# Varying a nanobody on the surface of a Bacteroidota ATPase

The nanobody covered a patch of helices and loops on an ATPase from a Bacteroidota bacterium, where aromatic and aliphatic side chains lay among charged ones. All structures and changes in binding described here were computed, and none has been tested at the bench.

Target sequence: MKAKAKRIIITGPESTGKSTLSKQLANYYQTIYLPEYARTYIENLNRHYNYNDLVKIAKMQIKLEKEFYEKANIFLFIDTGLIITKIWFQEVYNKYPAWLDEAIGDSLPEFYLMCNFDLPWKNDHVRENGSNERRKYLMNRYIQEIESYKVKYYNISGQGKKRLQKAIKYIDNHRKLIIND

Starting nanobody: DVQLVESGGGSVQAGGSLRLSCAASGKTLSLIAMGWFRQAPGKEREGVAAGRLISGTTYYADSVKGRFTVSLDNAENTVYLQMNSLKPEDTALYYCAASPLSFGSGLSERFYGYWGQGTQVTVSS

Structure prediction before any mutation:
Amino acid sequence: MKAKAKRIIITGPESTGKSTLSKQLANYYQTIYLPEYARTYIENLNRHYNYNDLVKIAKMQIKLEKEFYEKANIFLFIDTGLIITKIWFQEVYNKYPAWLDEAIGDSLPEFYLMCNFDLPWKNDHVRENGSNERRKYLMNRYIQEIESYKVKYYNISGQGKKRLQKAIKYIDNHRKLIIND
Amino acid sequence: DVQLVESGGGSVQAGGSLRLSCAASGKTLSLIAMGWFRQAPGKEREGVAAGRLISGTTYYADSVKGRFTVSLDNAENTVYLQMNSLKPEDTALYYCAASPLSFGSGLSERFYGYWGQGTQVTVSS
């Protein structure tokens, strides 16, 4: 009898390597990852999206998460997850379907891995100030939503192998805590 | 709840230059991509140049590479299009576009939720 897989959601702003990390983790733990469905949907439109497109995206994401969850071994890695879709509804339309809160609550991960932009080790005075405020805004939106569901998150910084190694460390340490409970 | 206002359009002879600007106002901190699209009479609207506001990554249509430069001023919430070596084929209505989420290459209009009214660029022989 196979133990149920555990969900780990990789989230964060665009251009932070979420998809690459999700694929790398699935390979390392010999399981699968769910790619971001929204990207596939939007890339195949012949028009710009509307509210109903986000509804369709959310419903398909829920369906795919259930299907992949049944196939996963030990872990299911999820690129992006439903929290981003909820934030997308809020930022563009100032509203979202009430059932989305229930869907998120019914499929909470063990924890989130929050991919972030590389933090400068040098003087921040040489970086573009508007970009820094924009990063803070987006990160706060993600954190607020995650914390509203009372789920832990771990910040993943760095590039390449270092980032993967940090993610593996958090996952393995979490497994030890569950086992030694 | 973002407004986009383009400016800088006009008429110029072939070989000339123009600089378009687009100022965003409203809920601008959620924006992560801005760009320029154009539509010539009787043609489909096409992506010209775009940029990601956080990473600074830029994208250009092949037809404008080396001639056009997109740049971003995050402090002013403004995107610019510097158009050099203009050709009659560049004649079009130029639209500014913006998105709170970024997907793919950034030159497809399907990724953009906010649009300006457009500014006319006319390039004569």

Numbering runs sequentially along each chain, without an antibody numbering scheme. CDR1 lay against target E91, R134 and Y137, CDR2 against E14, F117 and R134, and CDR3 against I42 and W88. Each mutant was built on and compared with the baseline, the best design up to that point. Mutated positions always belong to the binder.

## 1. Positions 28, 52 and 54

The first mutant changed T to I at position 28, R to N at position 52 and I to T at position 54. T28 had a backbone hydrogen bond to target R134, R52 a salt bridge to E14, and I54 packed against F117, R134 and R135.

It was a poorer predicted binder. I28 kept the backbone bond, but neutral N52 lost the salt bridge and the smaller T54 packed less extensively. Either loss could have contributed.

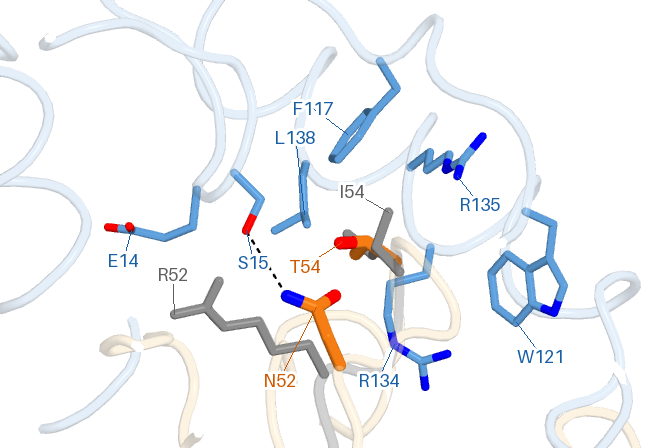
I54T and R52N near target E14, F117, R134 and R135, with old side chains gray, new ones orange and target residues blue. These views use one predicted model apiece and draw its polar contacts as dashes; the text follows the consensus of the predictions, so the two can differ.

## 2. Positions 52 and 99

R to K at position 52 altered the partner of target E14, while S to E at position 99 replaced a serine that only grazed target Y49.

The mutant scored above the start and became the baseline. K52 preserved the salt bridge, and E99 packed against and hydrogen-bonded to target H48 and Y49. Added reach with no loss of charge pairing may explain the gain.

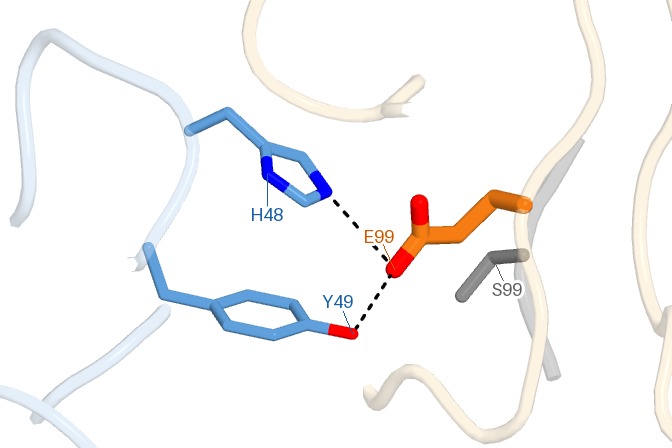
S99E beside target H48 and Y49.

## 3. Positions 31 and 101

L to E at position 31 came with L to M at position 101. L31 had bonded through its backbone to target R134, and L101 had rested on I87, W88 and E91.

Binding was predicted to be much weaker. The nanobody shifted, E31 moved against target P13 and L138, and binder T28 and L31's former backbone bonds to R134 were gone. M101 still met W88. A carboxylate beside such nonpolar residues plausibly unsettled CDR1.

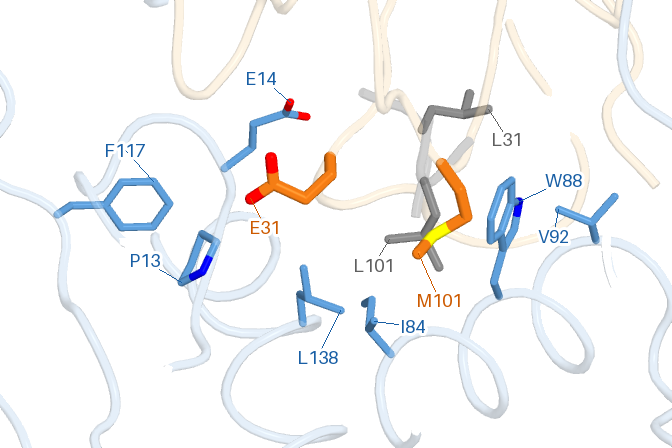
L101M and L31E among target P13, I84, W88 and L138.

## 4. Positions 31 and 54

This mutant carried L to Q at position 31 and I to Y at position 54. Both old residues adjoined target R134, and I54 also touched F117 and R135.

It scored far below the baseline. The complex could not be modeled reliably, so no new contacts could be assigned, though a polar residue at 31 was again a suspect.

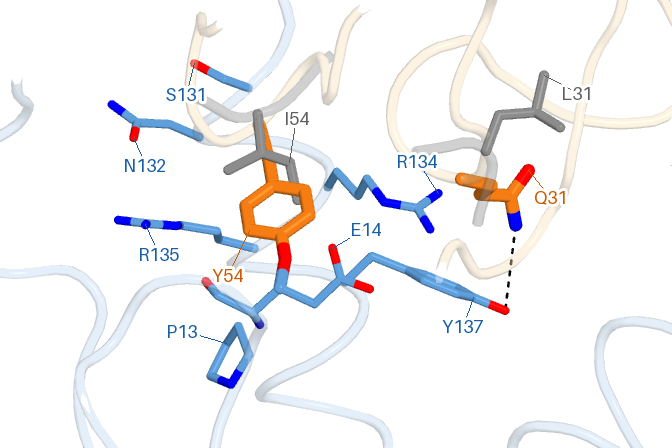
I54Y and L31Q near target P13, R134, R135 and Y137.

## 5. Positions 101 and 110

L to M at position 101, against target I87, W88 and E91, was now paired with R to K at position 110. R110 had hydrogen-bonded to the backbone of target E43 and L45.

The pair was predicted to be advantageous and was carried forward. K110 kept those bonds, as suits a cation facing backbone carbonyls, M101 packed on W88, and binder G113 gained a backbone bond to target H48. Other bonds disappeared, so the contacts did not clearly explain the gain. Methionine, however, now looked an unlikely culprit in mutant 3.

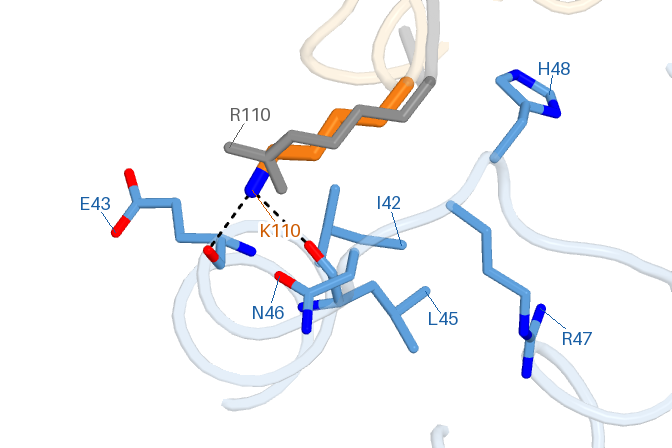
R110K alongside target E43, L45, N46 and R47.

## 6. Positions 54 and 113

I to Y at position 54 returned, with G to R at position 113. I54 had lain on target F117, R134 and R135, and G113 had its backbone bond to H48.

This was a poorer predicted binder, even though Y54 added target L138 and R113 added packing on H48 and V92. The contacts offered no explanation; crowding by the ring or loss of glycine's conformational freedom was possible.

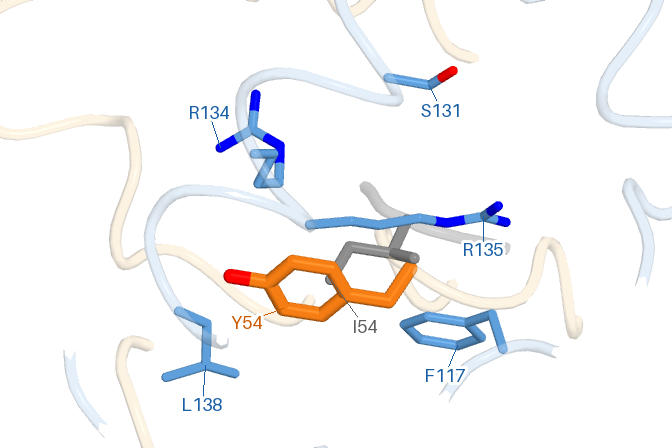
I54Y with target F117, R134, R135 and L138.

## 7. Positions 54 and 102

I to L at position 54 reshaped the side chain on target F117, R134 and R135. S to P at position 102 replaced a residue with no lasting target contact.

The mutant was predicted to bind more tightly and became the baseline. L54 reached target L138 and made a backbone bond to R135, P102 packed on W88, and binder M101 gained Y142. Leucine may have fitted without tyrosine's bulk, and proline may have stiffened CDR3, but their shares could not be separated.

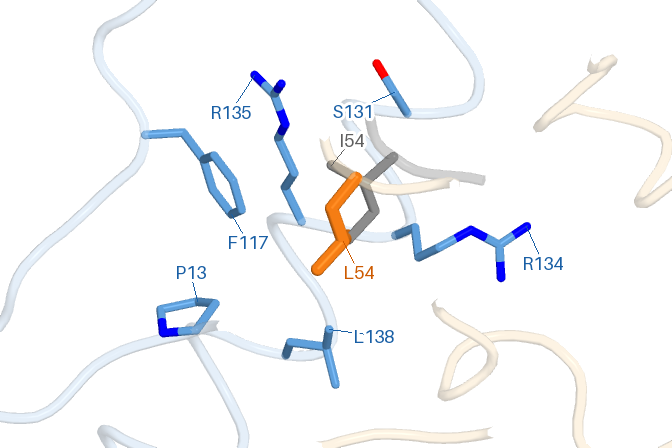
I54L among target F117, R134, R135 and L138.

## 8. Positions 29, 53 and 111

The mutations were L to Y at position 29, L to Y at position 53 and F to I at position 111. L29 had touched target E133 and Y137, L53 had touched R134, and F111 had covered I42.

Together they were predicted to be damaging. Y29 kept only Y137, Y53 stayed on R134, and I111 traded I42 for a backbone bond to H48. Lost nonpolar packing was a plausible cost.

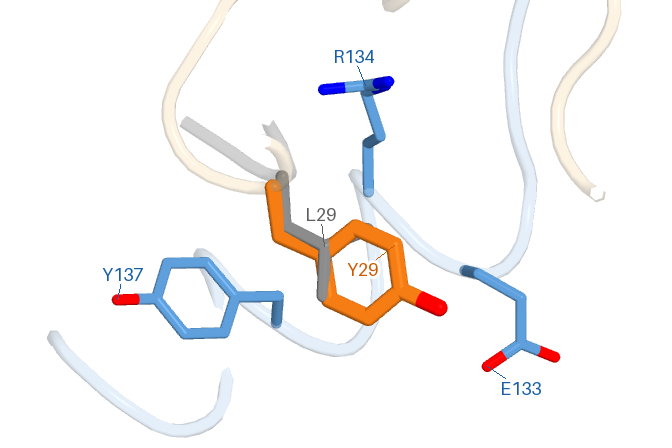
L29Y beside target E133, R134 and Y137.

## 9. Positions 29 and 55

L to D at position 29, on target E133 and Y137, accompanied S to G at position 55, where serine had merely brushed W121 and R135.

The pair was predicted to be tolerated, with no clear gain, so the baseline stayed. D29 still met Y137 and added a backbone bond to R134, while G55 paired with the backbone of target K122. These gains perhaps offset the loss of binder K27's salt bridge to target E91.

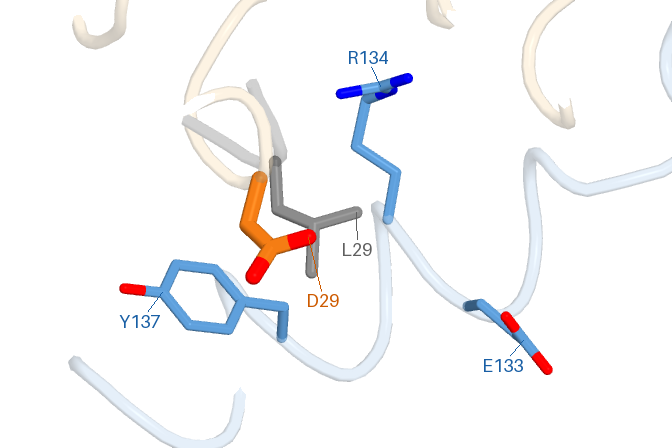
L29D near target E133, R134 and Y137.

## 10. Positions 28 and 111

T to N at position 28 was combined with F to Q at position 111. The threonine's backbone had bonded to target R134, and the phenylalanine had packed on I42.

The mutant scored below the baseline. N28 retained the bond, but Q111 left I42 and scarcely reached H48, and binder K27 lost its bonds to target E91. An amide was probably a poor substitute for a ring against isoleucine.

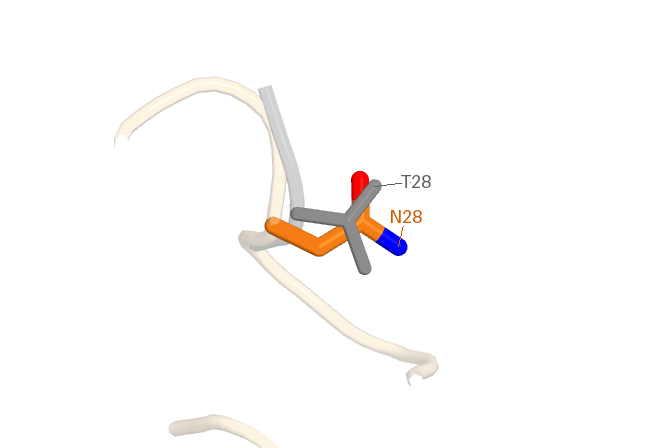
T28N, with no target residue close enough to be drawn.

## 11. Positions 31 and 99

Here the mutations were L to N at position 31, whose backbone bonded to target R134, and E to M at position 99, which had hydrogen-bonded to H48 and Y49.

The result was a far poorer predicted binder, with no trustworthy placement on the target. Every polar replacement of L31 had now fared very badly, each with a different partner mutation. Leucine may have supported the loop's shape, something its backbone contact alone would not reveal.

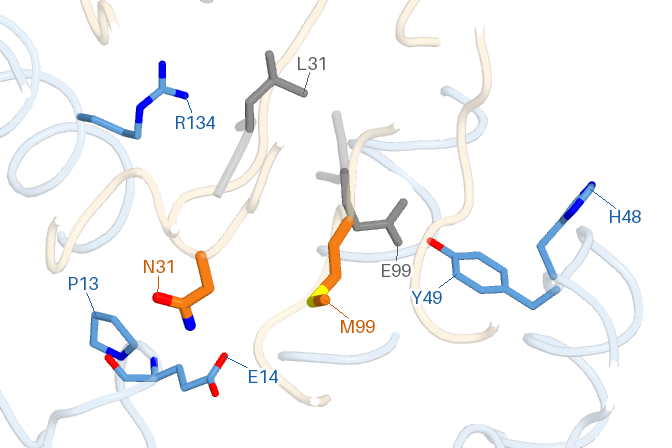
E99M and L31N near target H48, Y49, P13 and R134.

## 12. Positions 101 and 102

M to F at position 101 and P to T at position 102 altered neighbors on target W88. M101 had also reached I87, E91, L138 and Y142.

Weaker binding was predicted. F101 gained I84 but lost E91 and L138, and T102 came away from W88. Both the flexible methionine and the compact proline may have fitted this hydrophobic patch better.

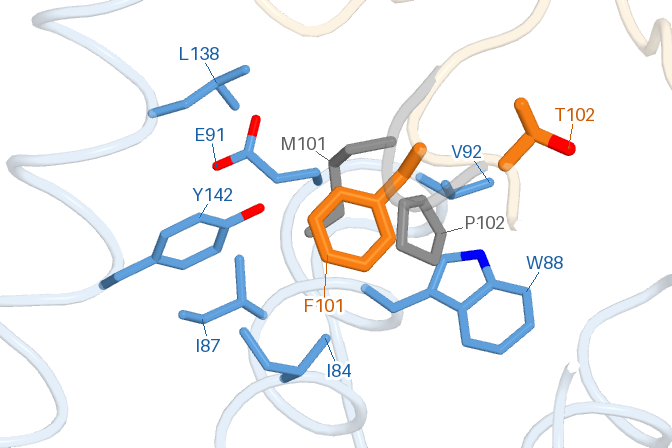
M101F and P102T among target I84, I87, W88 and Y142.

## 13. Positions 55, 99 and 105

This mutant changed S to T at position 55, E to I at position 99 and S to G at position 105. S55 had skimmed target W121 and R135, E99 had bonded to H48 and Y49, and S105 had no consistent contact.

It scored above the baseline and replaced it. T55 paired with the backbone of target K122, while neither I99 nor G105 held a steady contact. Binder P102 gained target I84 and K110 gained a backbone bond to H48, suggesting that CDR3 had settled differently. E99's hydrogen bonds were evidently dispensable.

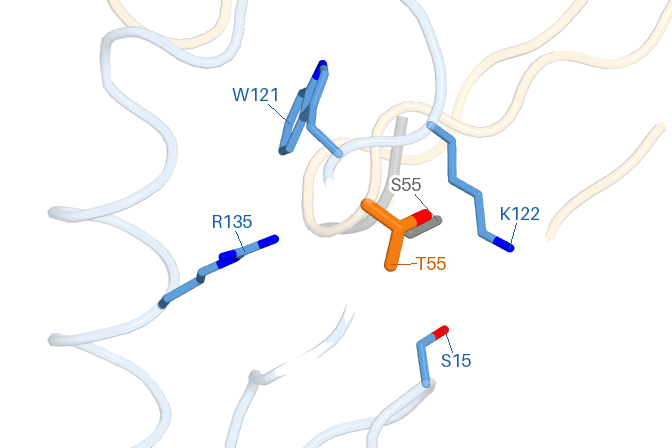
S55T beside target W121, K122 and R135.

## 14. Positions 55 and 101

T to S at position 55, opposite target K122, was joined by M to F at position 101, in the patch around W88.

The combination was predicted to be damaging. S55 kept the backbone pairing, and F101 exchanged E91 for I84. With P102 intact this time, suspicion fell more on the rigid ring, although serine could have contributed.

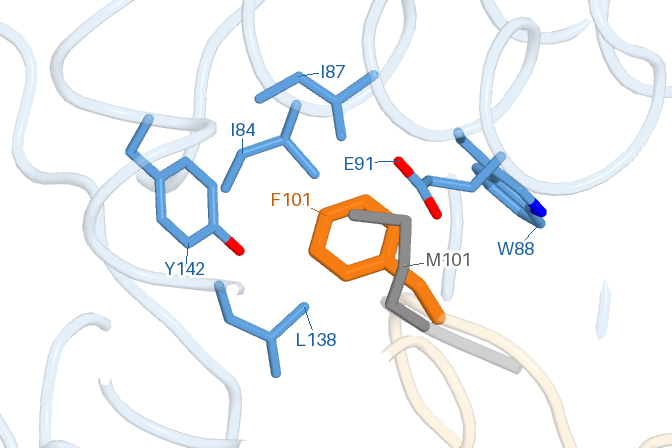
M101F among target I84, I87, W88, E91, L138 and Y142.

## 15. Positions 28 and 55

T to Y at position 28 and T to I at position 55 replaced threonines whose backbones bonded to target R134 and K122, respectively.

The mutant scored about level with the baseline, which was retained. Both bonds survived, and I55 added packing on target S15. Main-chain contacts probably left these side chains some latitude.

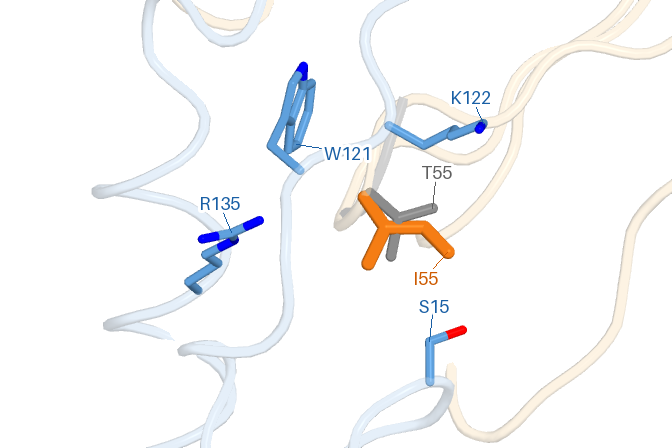
T55I near target S15, W121, K122 and R135.

## 16. Positions 28 and 53

T to E at position 28 and L to R at position 53 put charges around target R134, which T28 had bonded and L53 had packed against.

This mutant was predicted to bind more weakly. E28 formed a salt bridge with R134, but R53 brought a positive charge close to it, and binder L31 and N74 lost hydrogen bonds to it. Repulsion and the disturbed network likely outweighed the new bridge.

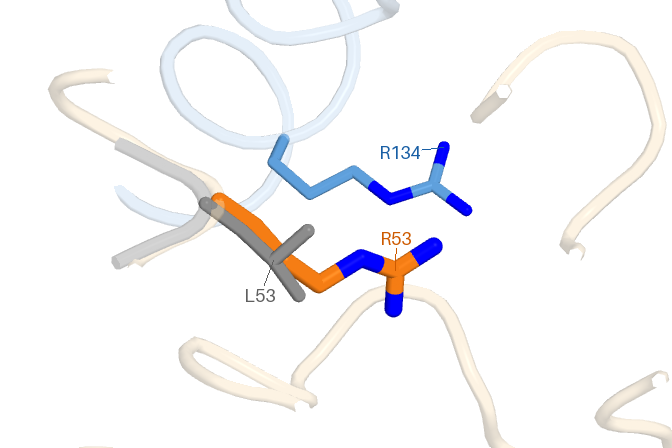
L53R next to target R134.

## 17. Positions 103, 110 and 111

The mutations were F to Q at position 103, K to L at position 110 and F to S at position 111. F103 had nestled among target E14, E36, A38, R39, I42 and W88, K110 had bonded to the backbone of I42, E43 and L45, and F111 had lain on I42.

A poorer predicted binder resulted. Q103 and S111 made only glancing contacts, and L110 packed on N46 and R47 but could not reproduce lysine's side-chain hydrogen bonds. Any of these losses might have mattered.

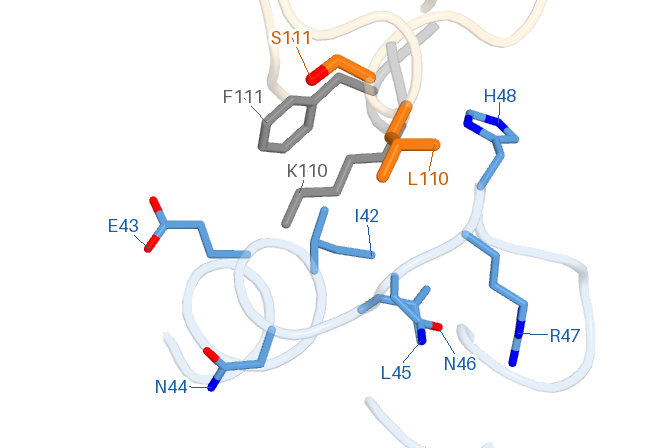
K110L and F111S beside target I42, E43, L45, N46, R47 and H48.

## 18. Positions 54 and 101

L to I at position 54 came with M to E at position 101. L54 had covered target F117, R134, R135 and L138, and M101 had spanned I87, W88, E91, L138 and Y142.

The mutant scored far below the baseline. I54 lost L138, while E101 hydrogen-bonded to Y142 but abandoned I87, W88 and E91. Since earlier baselines had carried I54, the likelier cause was a carboxylate in a hydrophobic patch bordered by acidic E91.

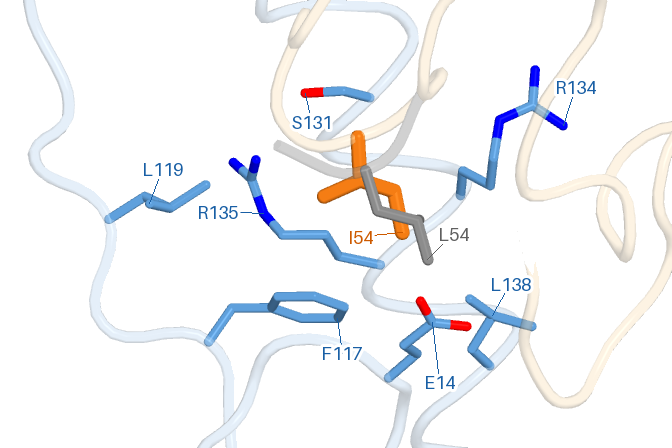
L54I among target F117, R134, R135 and L138.

## The best design and the target's preferences

Mutant 13 was the best overall, a far better predicted binder than the start, with a confidently modeled interface. It differed from the start by K52, L54, T55, I99, M101, P102, G105 and K110.

Final nanobody: DVQLVESGGGSVQAGGSLRLSCAASGKTLSLIAMGWFRQAPGKEREGVAAGKLLTGTTYYADSVKGRFTVSLDNAENTVYLQMNSLKPEDTALYYCAAIPMPFGGGLSEKFYGYWGQGTQVTVSS

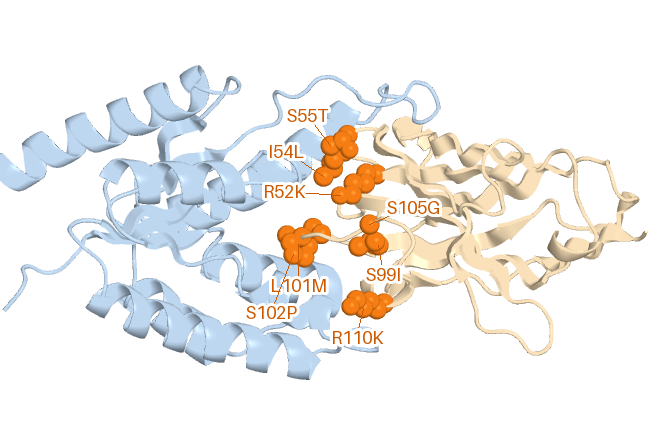
The whole final complex, with the target pale blue, the binder pale orange and side chains that differ from the start as orange spheres.

The predictions favored nonpolar side chains of suitable shape: binder M101 and P102 against the target's W88 patch, F103 and F111 around I42, and L54 between F117 and L138. They favored lysine at 52 for target E14 and at 110 for the backbone around E43. Target R134 was surrounded by CDR1 backbone, binder L53 and framework N74 and N77, while framework L72 paired with the backbone of target H125 and R127. Positions 29 and 55 allowed some variety, and 99 needed no direct contact.

Because mutations always came in groups, single-residue preferences remain inferences. The predictions argued most strongly against polar replacements of L31 and an acid at 101, and also against tyrosine at 54, phenylalanine at 101, a positive charge at 53 and removing the rings at 103 and 111.